Scientist: Here is the starting design, a nanobody: QVQLQESGGGLVQAGESLRLSCAASGGTSSLFSMGWFRQAPGKEREFVASILWRTGTTYAMDFVKGRFTISRDNSKNTLYLQMNSLKPEDTAVYYCAANTGGYVGVLPSEYDYWGQGTQVTVSS
Its target is a putative phage protein from Escherichia coli: MRIEKAKAQLRIMLAGPAASYMTHSPAIKKVLDELEDKDKRIVELTDALMQMINAYKITIRSGYERITECGGDCDSPEKMISENSDIRMAEAVLKAESKSE

The two are predicted to dock like this:
Amino acid sequence: MRIEKAKAQLRIMLAGPAASYMTHSPAIKKVLDELEDKDKRIVELTDALMQMINAYKITIRSGYERITECGGDCDSPEKMISENSDIRMAEAVLKAESKSE
Amino acid sequence: QVQLQESGGGLVQAGESLRLSCAASGGTSSLFSMGWFRQAPGKEREFVASILWRTGTTYAMDFVKGRFTISRDNSKNTLYLQMNSLKPEDTAVYYCAANTGGYVGVLPSEYDYWGQGTQVTVSS
């Protein structure tokens, strides 16, 4: 059973008339509420990380454009980004999170 | 194998609006992000905006902020680009792109799958 289906079934049970007779209903609700809060937090962190990765990539490209406009020499944005371990690590974290689908 | 099909391009006058659509099919359960690029004649393909598929988080270049809005409809596996207040400078072939490799991409090389493109022409 997928986690989203299990959460929905428990929410339906908690909304039903038998919930008040179940010893563990308060604990189940507490866990479900915490899971929802953590899901929201993951979205917030994902947003921030995406913004930082994109801003960094754009900064790399803008720096390249300024150097080449002045007749300088430097690596391409593609090379600088592909070799950047911080960008690679950050993207790996996002990829690992998306696998939880 | 993800397949992308753009639609909604056309000829419009400056100040008008268009909405581009990109229908995704095939292995869409592995989509990580999608984006829009554009290529004006004689220019390189330029990043416009992107969206993380699971969360709906968006990023757009400053030159289109306030005028273009990227969005998605997960139930239809469709990406949109709402283009308002169009200018002659927006004239280009617009491409839909997707990646399954976990990239938060602003470069064309970061996208695995591409549509055929749809022409947008804005006359003054």
């Amino acid at each position: 059973m997928r986690i989203e289906k299990a959460k929905a079934q428990l929410r339906i049970m908690l909304a039903g008339p038998a919930a008040s007779y179940m010893t563990h209903s308060p604990a189940i609700k507490k866990v479900l509420d915490e899971l929802e809060d953590k899901d929201k937090r993951i979205v917030e962190l994902t947003d921030a990380l995406m913004q930082m990765i994109n801003a960094y990539k754009i900064t790399i490209r803008s720096g390249y454009e300024r150097i080449t406009e002045c007749g300088g020499d430097c690596d391409s944005p593609e090379k600088m980004i592909s070799e950047n371990s911080d960008i690679r690590m950050a993207e790996a974290v996002l990829k690992a999170e998306s696998k939880s689908e | 194998q993800v397949q992308l099909q753009e639609s909604g391009g056309g000829l419009v006058q400056a100040g008008e609006s268009l909405r581009l659509s990109c229908a995704a099919s095939g292995g869409t359960s592995s989509l990580f992000s999608m984006g829009w690029f554009r290529q004006a004649p004689g220019k390189e393909r330029e990043f416009v905006a992107s969206i993380l598929w699971r969360t709906g988080t968006t990023y757009a270049m400053d030159f289109v902020k306030g005028r273009f809005t990227i969005s998605r409809d997960n139930s239809k596996n469709t990406l949109y680009l709402q283009m308002n207040s169009l200018k002659p400078e927006d004239t280009a072939v617009y491409y839909c792109a997707a990646n399954t490799g976990g990239y938060v991409g602003v470069l064309p090389s970061e996208y695995d799958y591409w549509g055929q493109g749809t022409q947008v022409t804005v006359s003054s």
How does the nanobody sit?

Colleague: It lies against a largely helical surface. All structures and binding effects here are computed predictions, not measurements. Numbering runs sequentially along each chain.

In CDR1, F32 rests on target L94 and S98. In CDR2, L52, T57, T58 and Y59 cover the target's stretch from D47 to I58, while R54 forms a salt bridge with target E97. In CDR3, V104 and V106 lie around target K57, E110 pairs with that lysine, and L107 reaches target P77, E78 and I81.

Scientist: What happens with S50R in CDR2, plus G101I and G105A in CDR3?

Colleague: The design ranks worse. The original residues only graze the target: S50 at M50 and N54, G101 at K95, and G105 at N54 and K57. Larger side chains may not fit there, but no reliable pose emerges to show it.

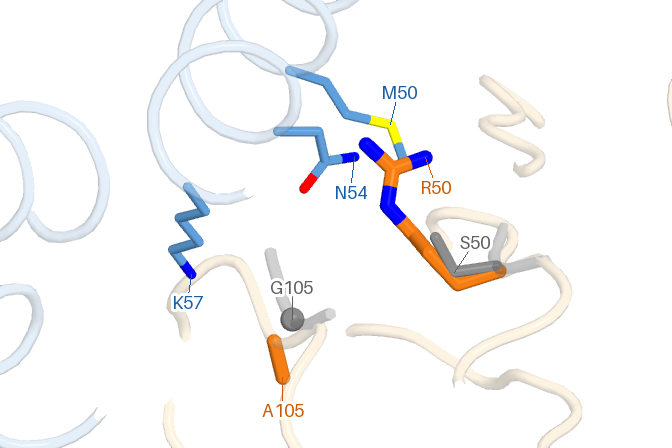
S50R and G105A are laid onto the earlier pose near target M50, N54 and K57, with old side chains gray, new ones orange and target residues blue. Throughout, dashed lines are the polar contacts of just the one model drawn; the discussion ignores those that don't recur across predictions.

Scientist: And F32L with T58D?

Colleague: Predicted binding is weaker, and the pose is uncertain. Leucine may cover target L94 and S98 less fully than the aromatic ring. T58 hydrogen-bonds to target Q51 through its backbone, so that contact doesn't explain a side-chain preference.

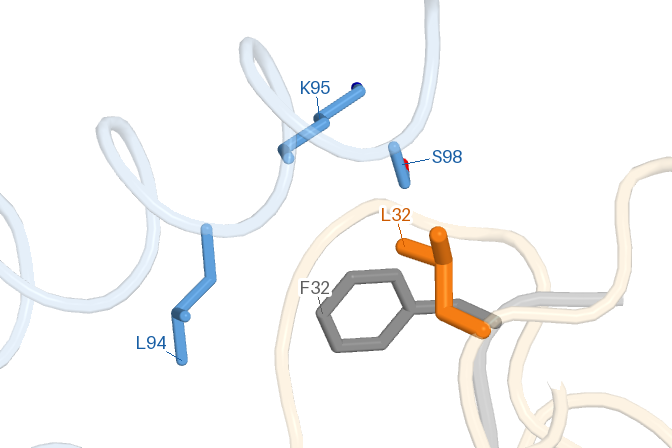
F32L is laid onto the earlier pose beside target L94, K95 and S98.

Scientist: What about T57L with Y103I?

Colleague: This ranks far better and becomes the best design so far. T57 hydrogen-bonded to target D47 and touched M50; leucine gives up that bond and lies against target V43, T46 and D47. Nonpolar coverage plausibly suits this patch. In CDR3, I103 only brushes target K57 and E91, much as tyrosine brushed E91. Elsewhere, L107 gains target R61. Neither substitution can take the credit alone.

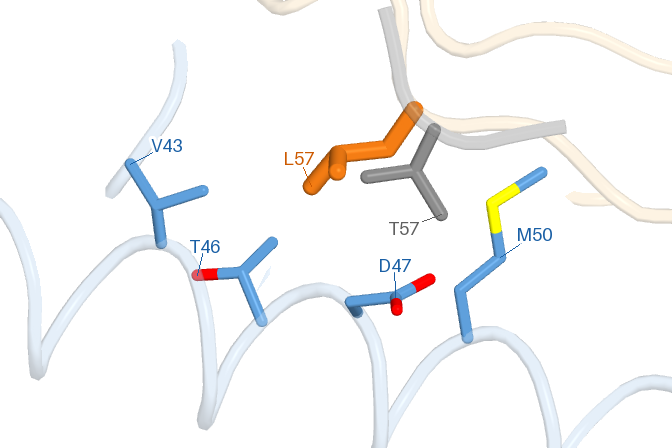
T57L is shown with target V43, T46, D47 and M50.

Scientist: Suppose that design takes L57T and I103G.

Colleague: Computed binding drops sharply, with no dependable pose. Threonine probably surrenders leucine's reach toward target V43 and T46, while glycine may loosen CDR3.

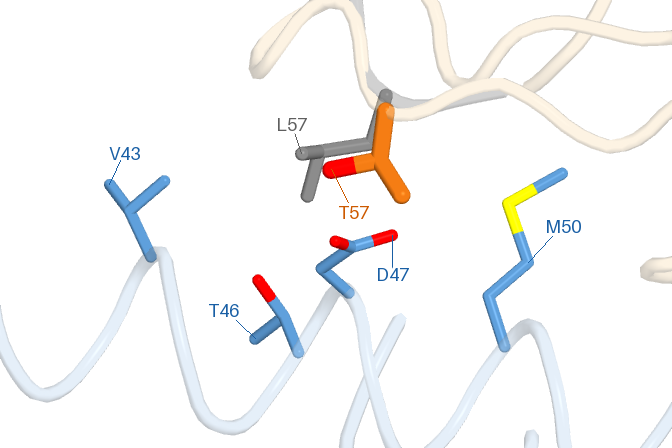
L57T is shown with target V43, T46, D47 and M50.

Scientist: And L57T with G102N and L107M?

Colleague: It also ranks far worse and cannot be placed confidently. The shared loss of L57 is suggestive, but methionine may also fit target R61, P77, E78 and I81 less well than branched leucine. G102 had only skimmed target E91 and K95.

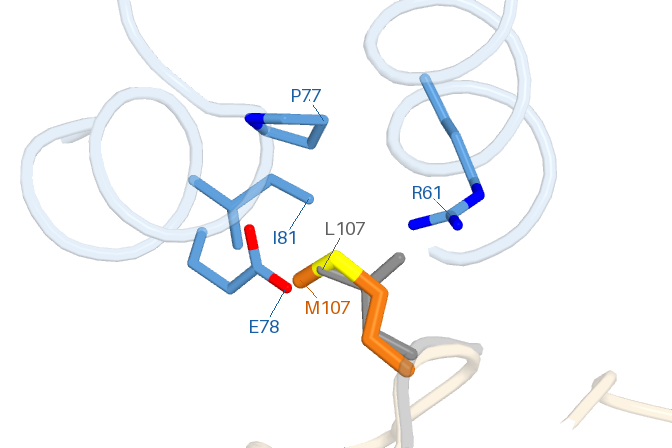
L107M is shown with target R61, P77, E78 and I81.

Scientist: How does G102N fare with V104T?

Colleague: Predicted binding is about unchanged, so neither is kept. N102 now leans on target K95. V104 touched target M50 and made a backbone hydrogen bond to K57; threonine, similar in shape but polar, bonds to target N54, K57 and E91. Extra hydrogen bonds may merely repay the cost of shedding water.

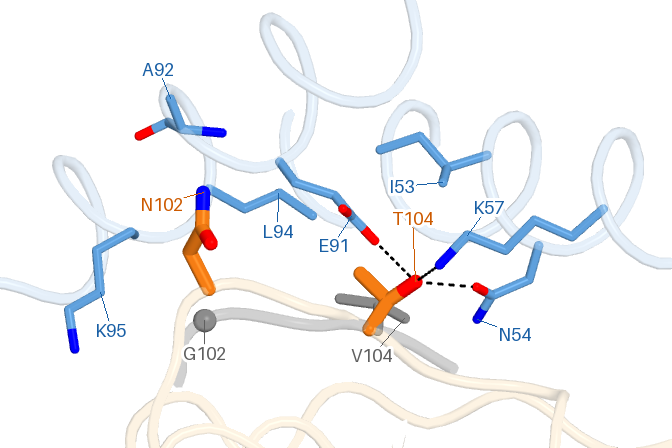
V104T and G102N are shown with target N54, K57, E91 and K95.

Scientist: What do S50G and L57S do?

Colleague: They are predicted to impair binding. Glycine loses serine's faint contact with target M50 and N54. S57 keeps target D47 but lets go of V43 and T46, consistent with that patch favoring a larger nonpolar side chain.

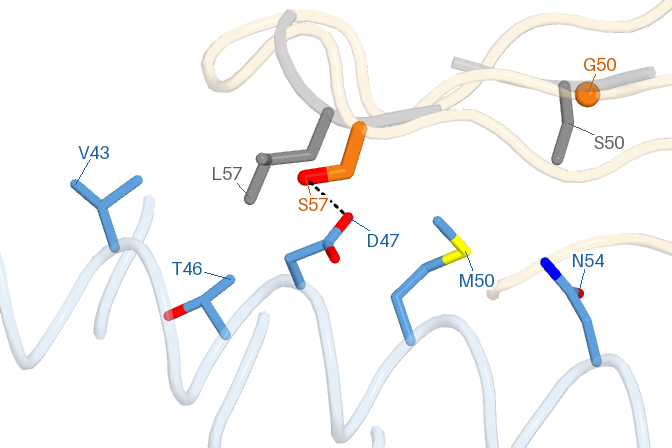
L57S and S50G are shown with target V43, T46, D47, M50 and N54.

Scientist: How about Y59K, G102S and G105A?

Colleague: That design is far inferior by the score and has no trustworthy pose. Lysine replaces a flat ring against target Q51 and N54 with a flexible, charged chain. Replacing the glycines could also strain CDR3, so the cause is unresolved.

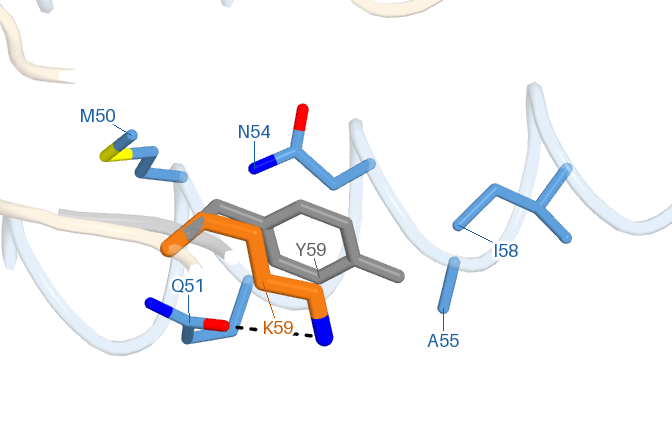
Y59K is shown with target M50, Q51, N54, A55 and I58.

Scientist: And L107D with S109L, both in CDR3?

Colleague: Predicted binding is much weaker. The pose is unclear, but aspartate would put a negative charge near target E78 and nonpolar P77 and I81, where leucine nestled. L109 also lacks the hydroxyl serine could offer in its hydrogen bond to target E78.

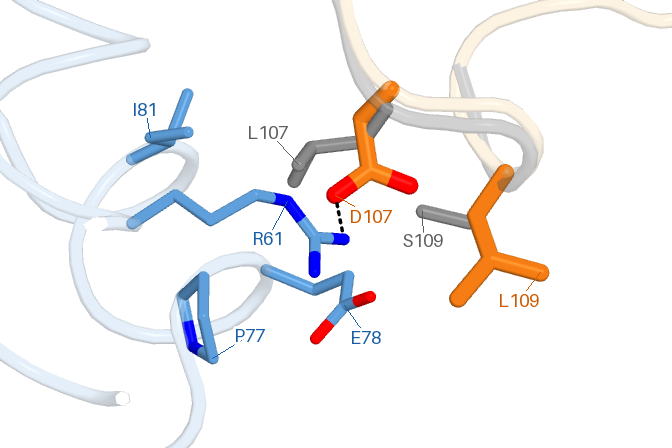
L107D and S109L are shown with target R61, P77, E78 and I81.

Scientist: What comes of T55F, G101D and G102N?

Colleague: Computed binding goes up, making this the best design so far, with L57 and I103 retained. In CDR2, T55 had no lasting contact, whereas phenylalanine spreads across target V43, T46, E97 and S98. D101 makes a backbone hydrogen bond to target K95, which glycine only grazed, and N102 has no stable partner. F32 shifts from target L94 toward K99. The ring's added coverage is a plausible explanation, though it isn't isolated.

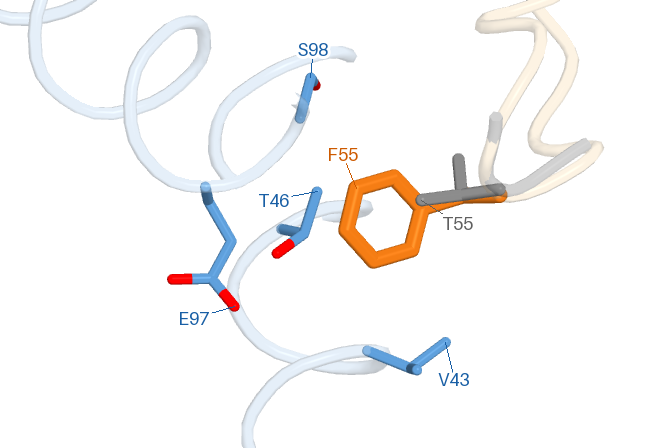
T55F is shown with target V43, T46, E97 and S98.

Scientist: From there, what about L52S and T58I?

Colleague: The design ranks far worse, without a credible pose. L52 spans target M50 and L94, a hydrophobic surface that small, polar serine would probably leave uncovered. Isoleucine could in principle keep T58's backbone bond to target Q51.

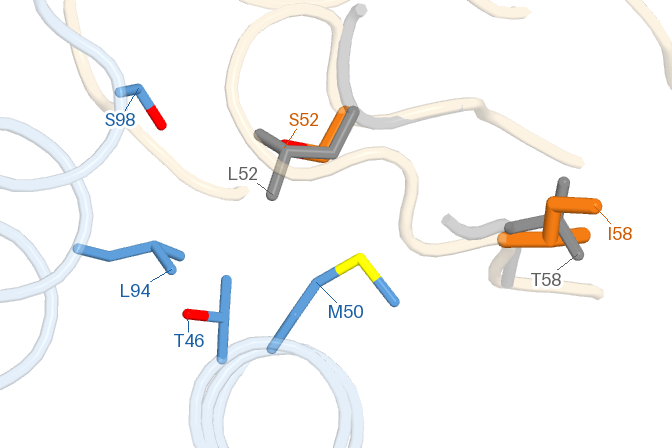
L52S and T58I are laid onto the earlier pose near target T46, M50, L94 and S98.

Scientist: And R54Y, Y59F and D101G?

Colleague: Computed binding falls steeply, and the placement is uncertain. R54 had hydrogen-bonded to the backbone of target S98 and touched S100, which tyrosine may not reproduce. F59 lacks tyrosine's hydroxyl beside target Q51 and N54, and glycine may loosen the backbone that meets target K95. Any could contribute.

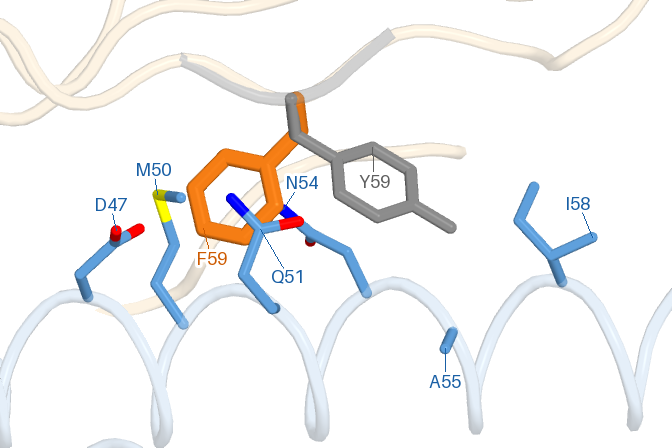
Y59F is laid onto the earlier pose near target Q51, N54 and I58.

Scientist: What if T58I is paired with V104T?

Colleague: It is inferior by the score. The binder's I58 keeps the backbone bond to target Q51. T104 keeps its own to target K57, adds a hydrogen bond to N54 and touches M50 and L94. Meanwhile, F32 loses target K99, and R54 loses packing against target S98 and S100, which may offset those gains.

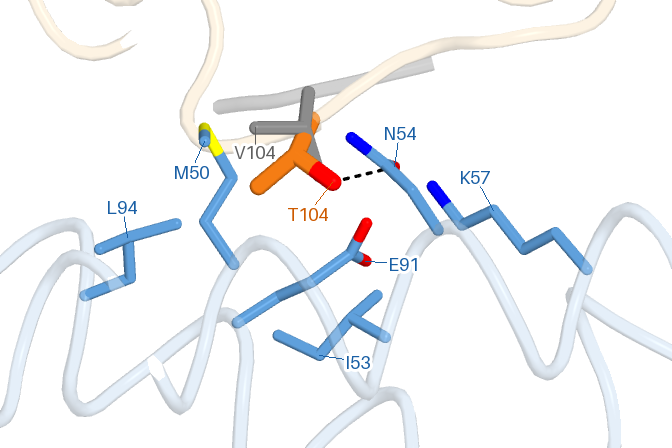
V104T is shown with target M50, N54, K57 and L94.

Scientist: And V104T with L107A?

Colleague: Predicted binding is weaker. T104 again bonds to target N54 and K57. Alanine retains only target R61, abandoning P77, E78 and I81, so the shortened side chain is the likelier cause.

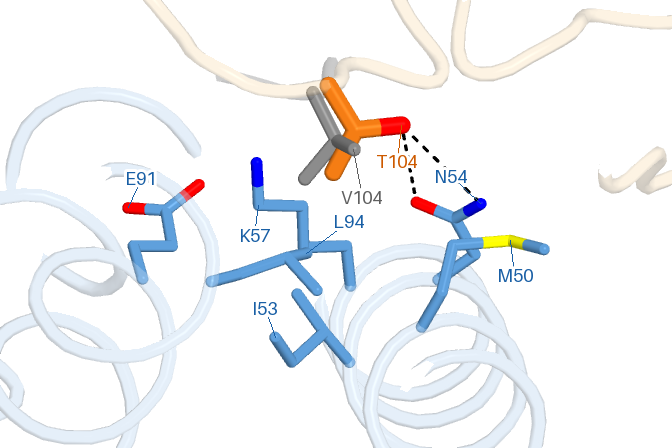
V104T is shown with target N54, K57 and E91.

Scientist: How about V104T with G56N in CDR2?

Colleague: It ranks about level and isn't carried forward. Neither glycine nor asparagine at 56 holds onto the target. T104 adds its bond to target N54, while F55 loses target V43 and L57 loses target M50. Threonine at 104 seems tolerated, which casts suspicion on T58I and L107A in the preceding designs.

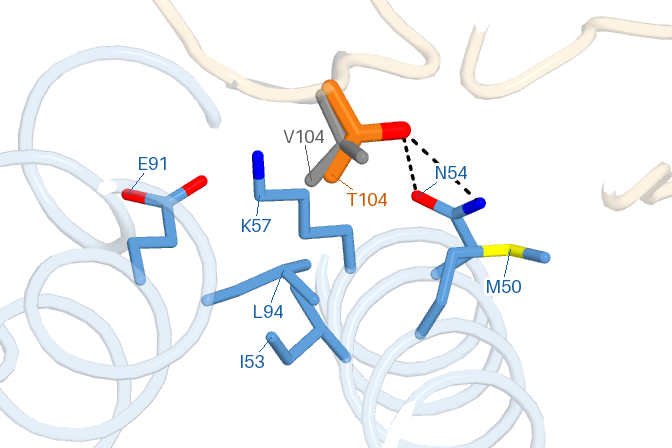
V104T is shown with target M50, I53, N54 and K57.

Scientist: What follows from L52N and G105L?

Colleague: They are predicted to impair binding severely. Asparagine loses leucine's hold on target M50 and L94, echoing the concern about serine there. L105 only brushes target N54, so its bulk buys little and may disturb the loop.

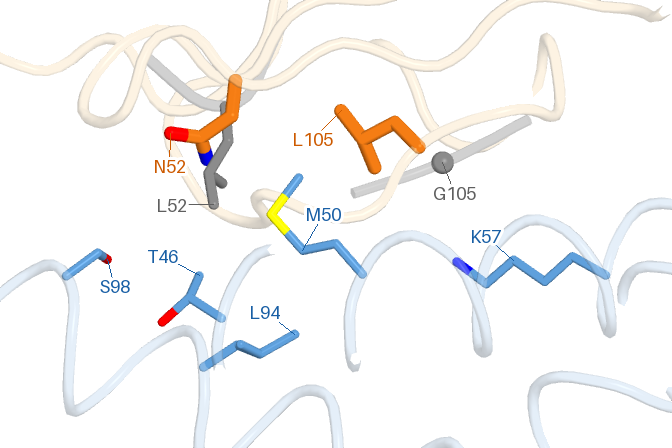
L52N and G105L are shown with target M50, K57 and L94.

Scientist: And L57A with Y59R?

Colleague: This ranks far worse, with no convincing pose. Alanine is probably too short to cover target T46, D47 and M50 as leucine does. Arginine, like lysine, swaps the ring beside target Q51 and N54 for a charged chain.

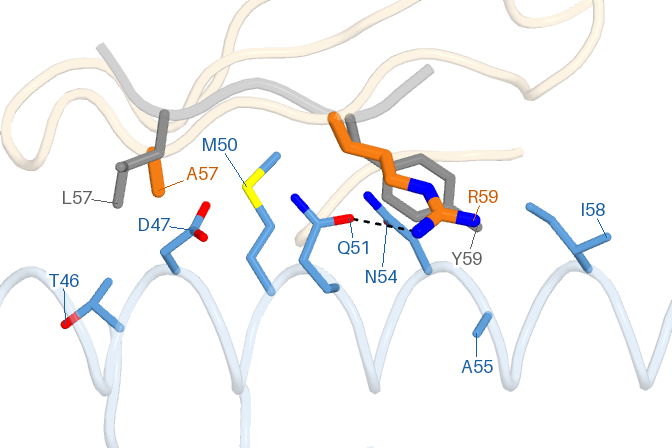
Y59R and L57A are shown with target T46, D47, M50, Q51 and N54.

Scientist: What about F32Y and F55V?

Colleague: Predicted binding is far weaker. Y32 keeps target K95 but loses S98 and K99. V55 keeps target S98 but loses V43, T46 and E97. R54 also loses its hold on target S98 and S100, suggesting that these neighboring contacts support one another.

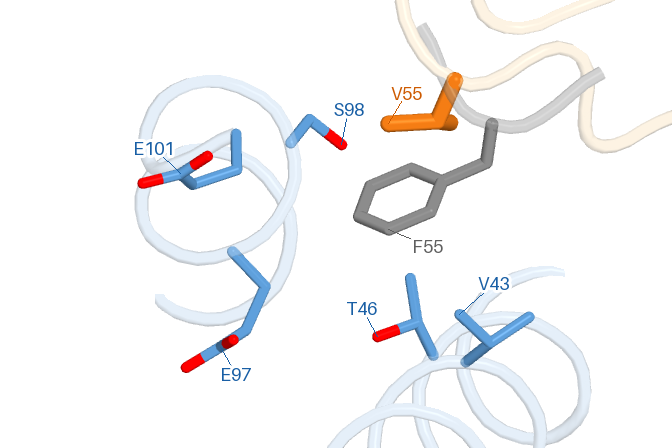
F55V is shown with target V43, T46, E97 and S98.

Scientist: Which design is best overall?

Colleague: The one carrying T55F, T57L, G101D, G102N and Y103I. It ranks far better than the start, and its predicted interface is moderately confident: QVQLQESGGGLVQAGESLRLSCAASGGTSSLFSMGWFRQAPGKEREFVASILWRFGLTYAMDFVKGRFTISRDNSKNTLYLQMNSLKPEDTAVYYCAANTDNIVGVLPSEYDYWGQGTQVTVSS

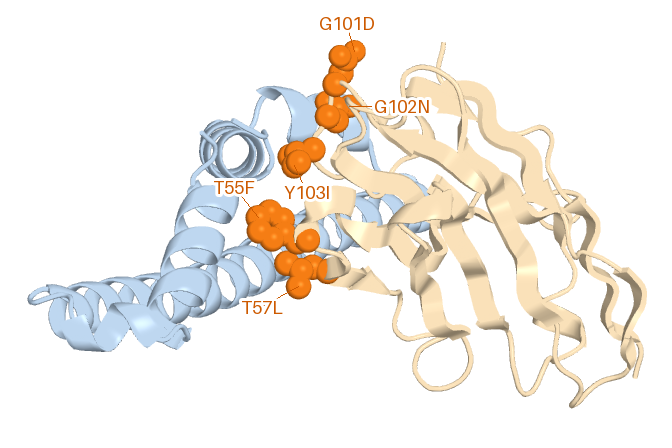
The final complex shows the target in pale blue, the binder in pale orange and side chains changed from the start as orange spheres.

Scientist: So what does this target want?

Colleague: The predictions favor substantial nonpolar side chains on its helices: F55 and L57 over the patch around target V43, T46 and M50, L52 across target M50 and L94, and L107 against target P77 and I81. I103 settles against target E91, L94 and K95, and V106 against target N54, K57 and I58.

Around these, they favor keeping aromatic F32 near target K95 and K99, Y59 beside target Q51 and N54, and R54 at target S98. Backbone bonds from T58, D101 and V104 reach target Q51, K95 and K57 respectively, and E110 pairs with that K57. Position 104 appears to accept valine or threonine.

Designs that shrink the nonpolar contacts, make them polar, put a positive charge at 59 or enlarge G105 all rank worse. Since substitutions always come in groups, these preferences remain inferences.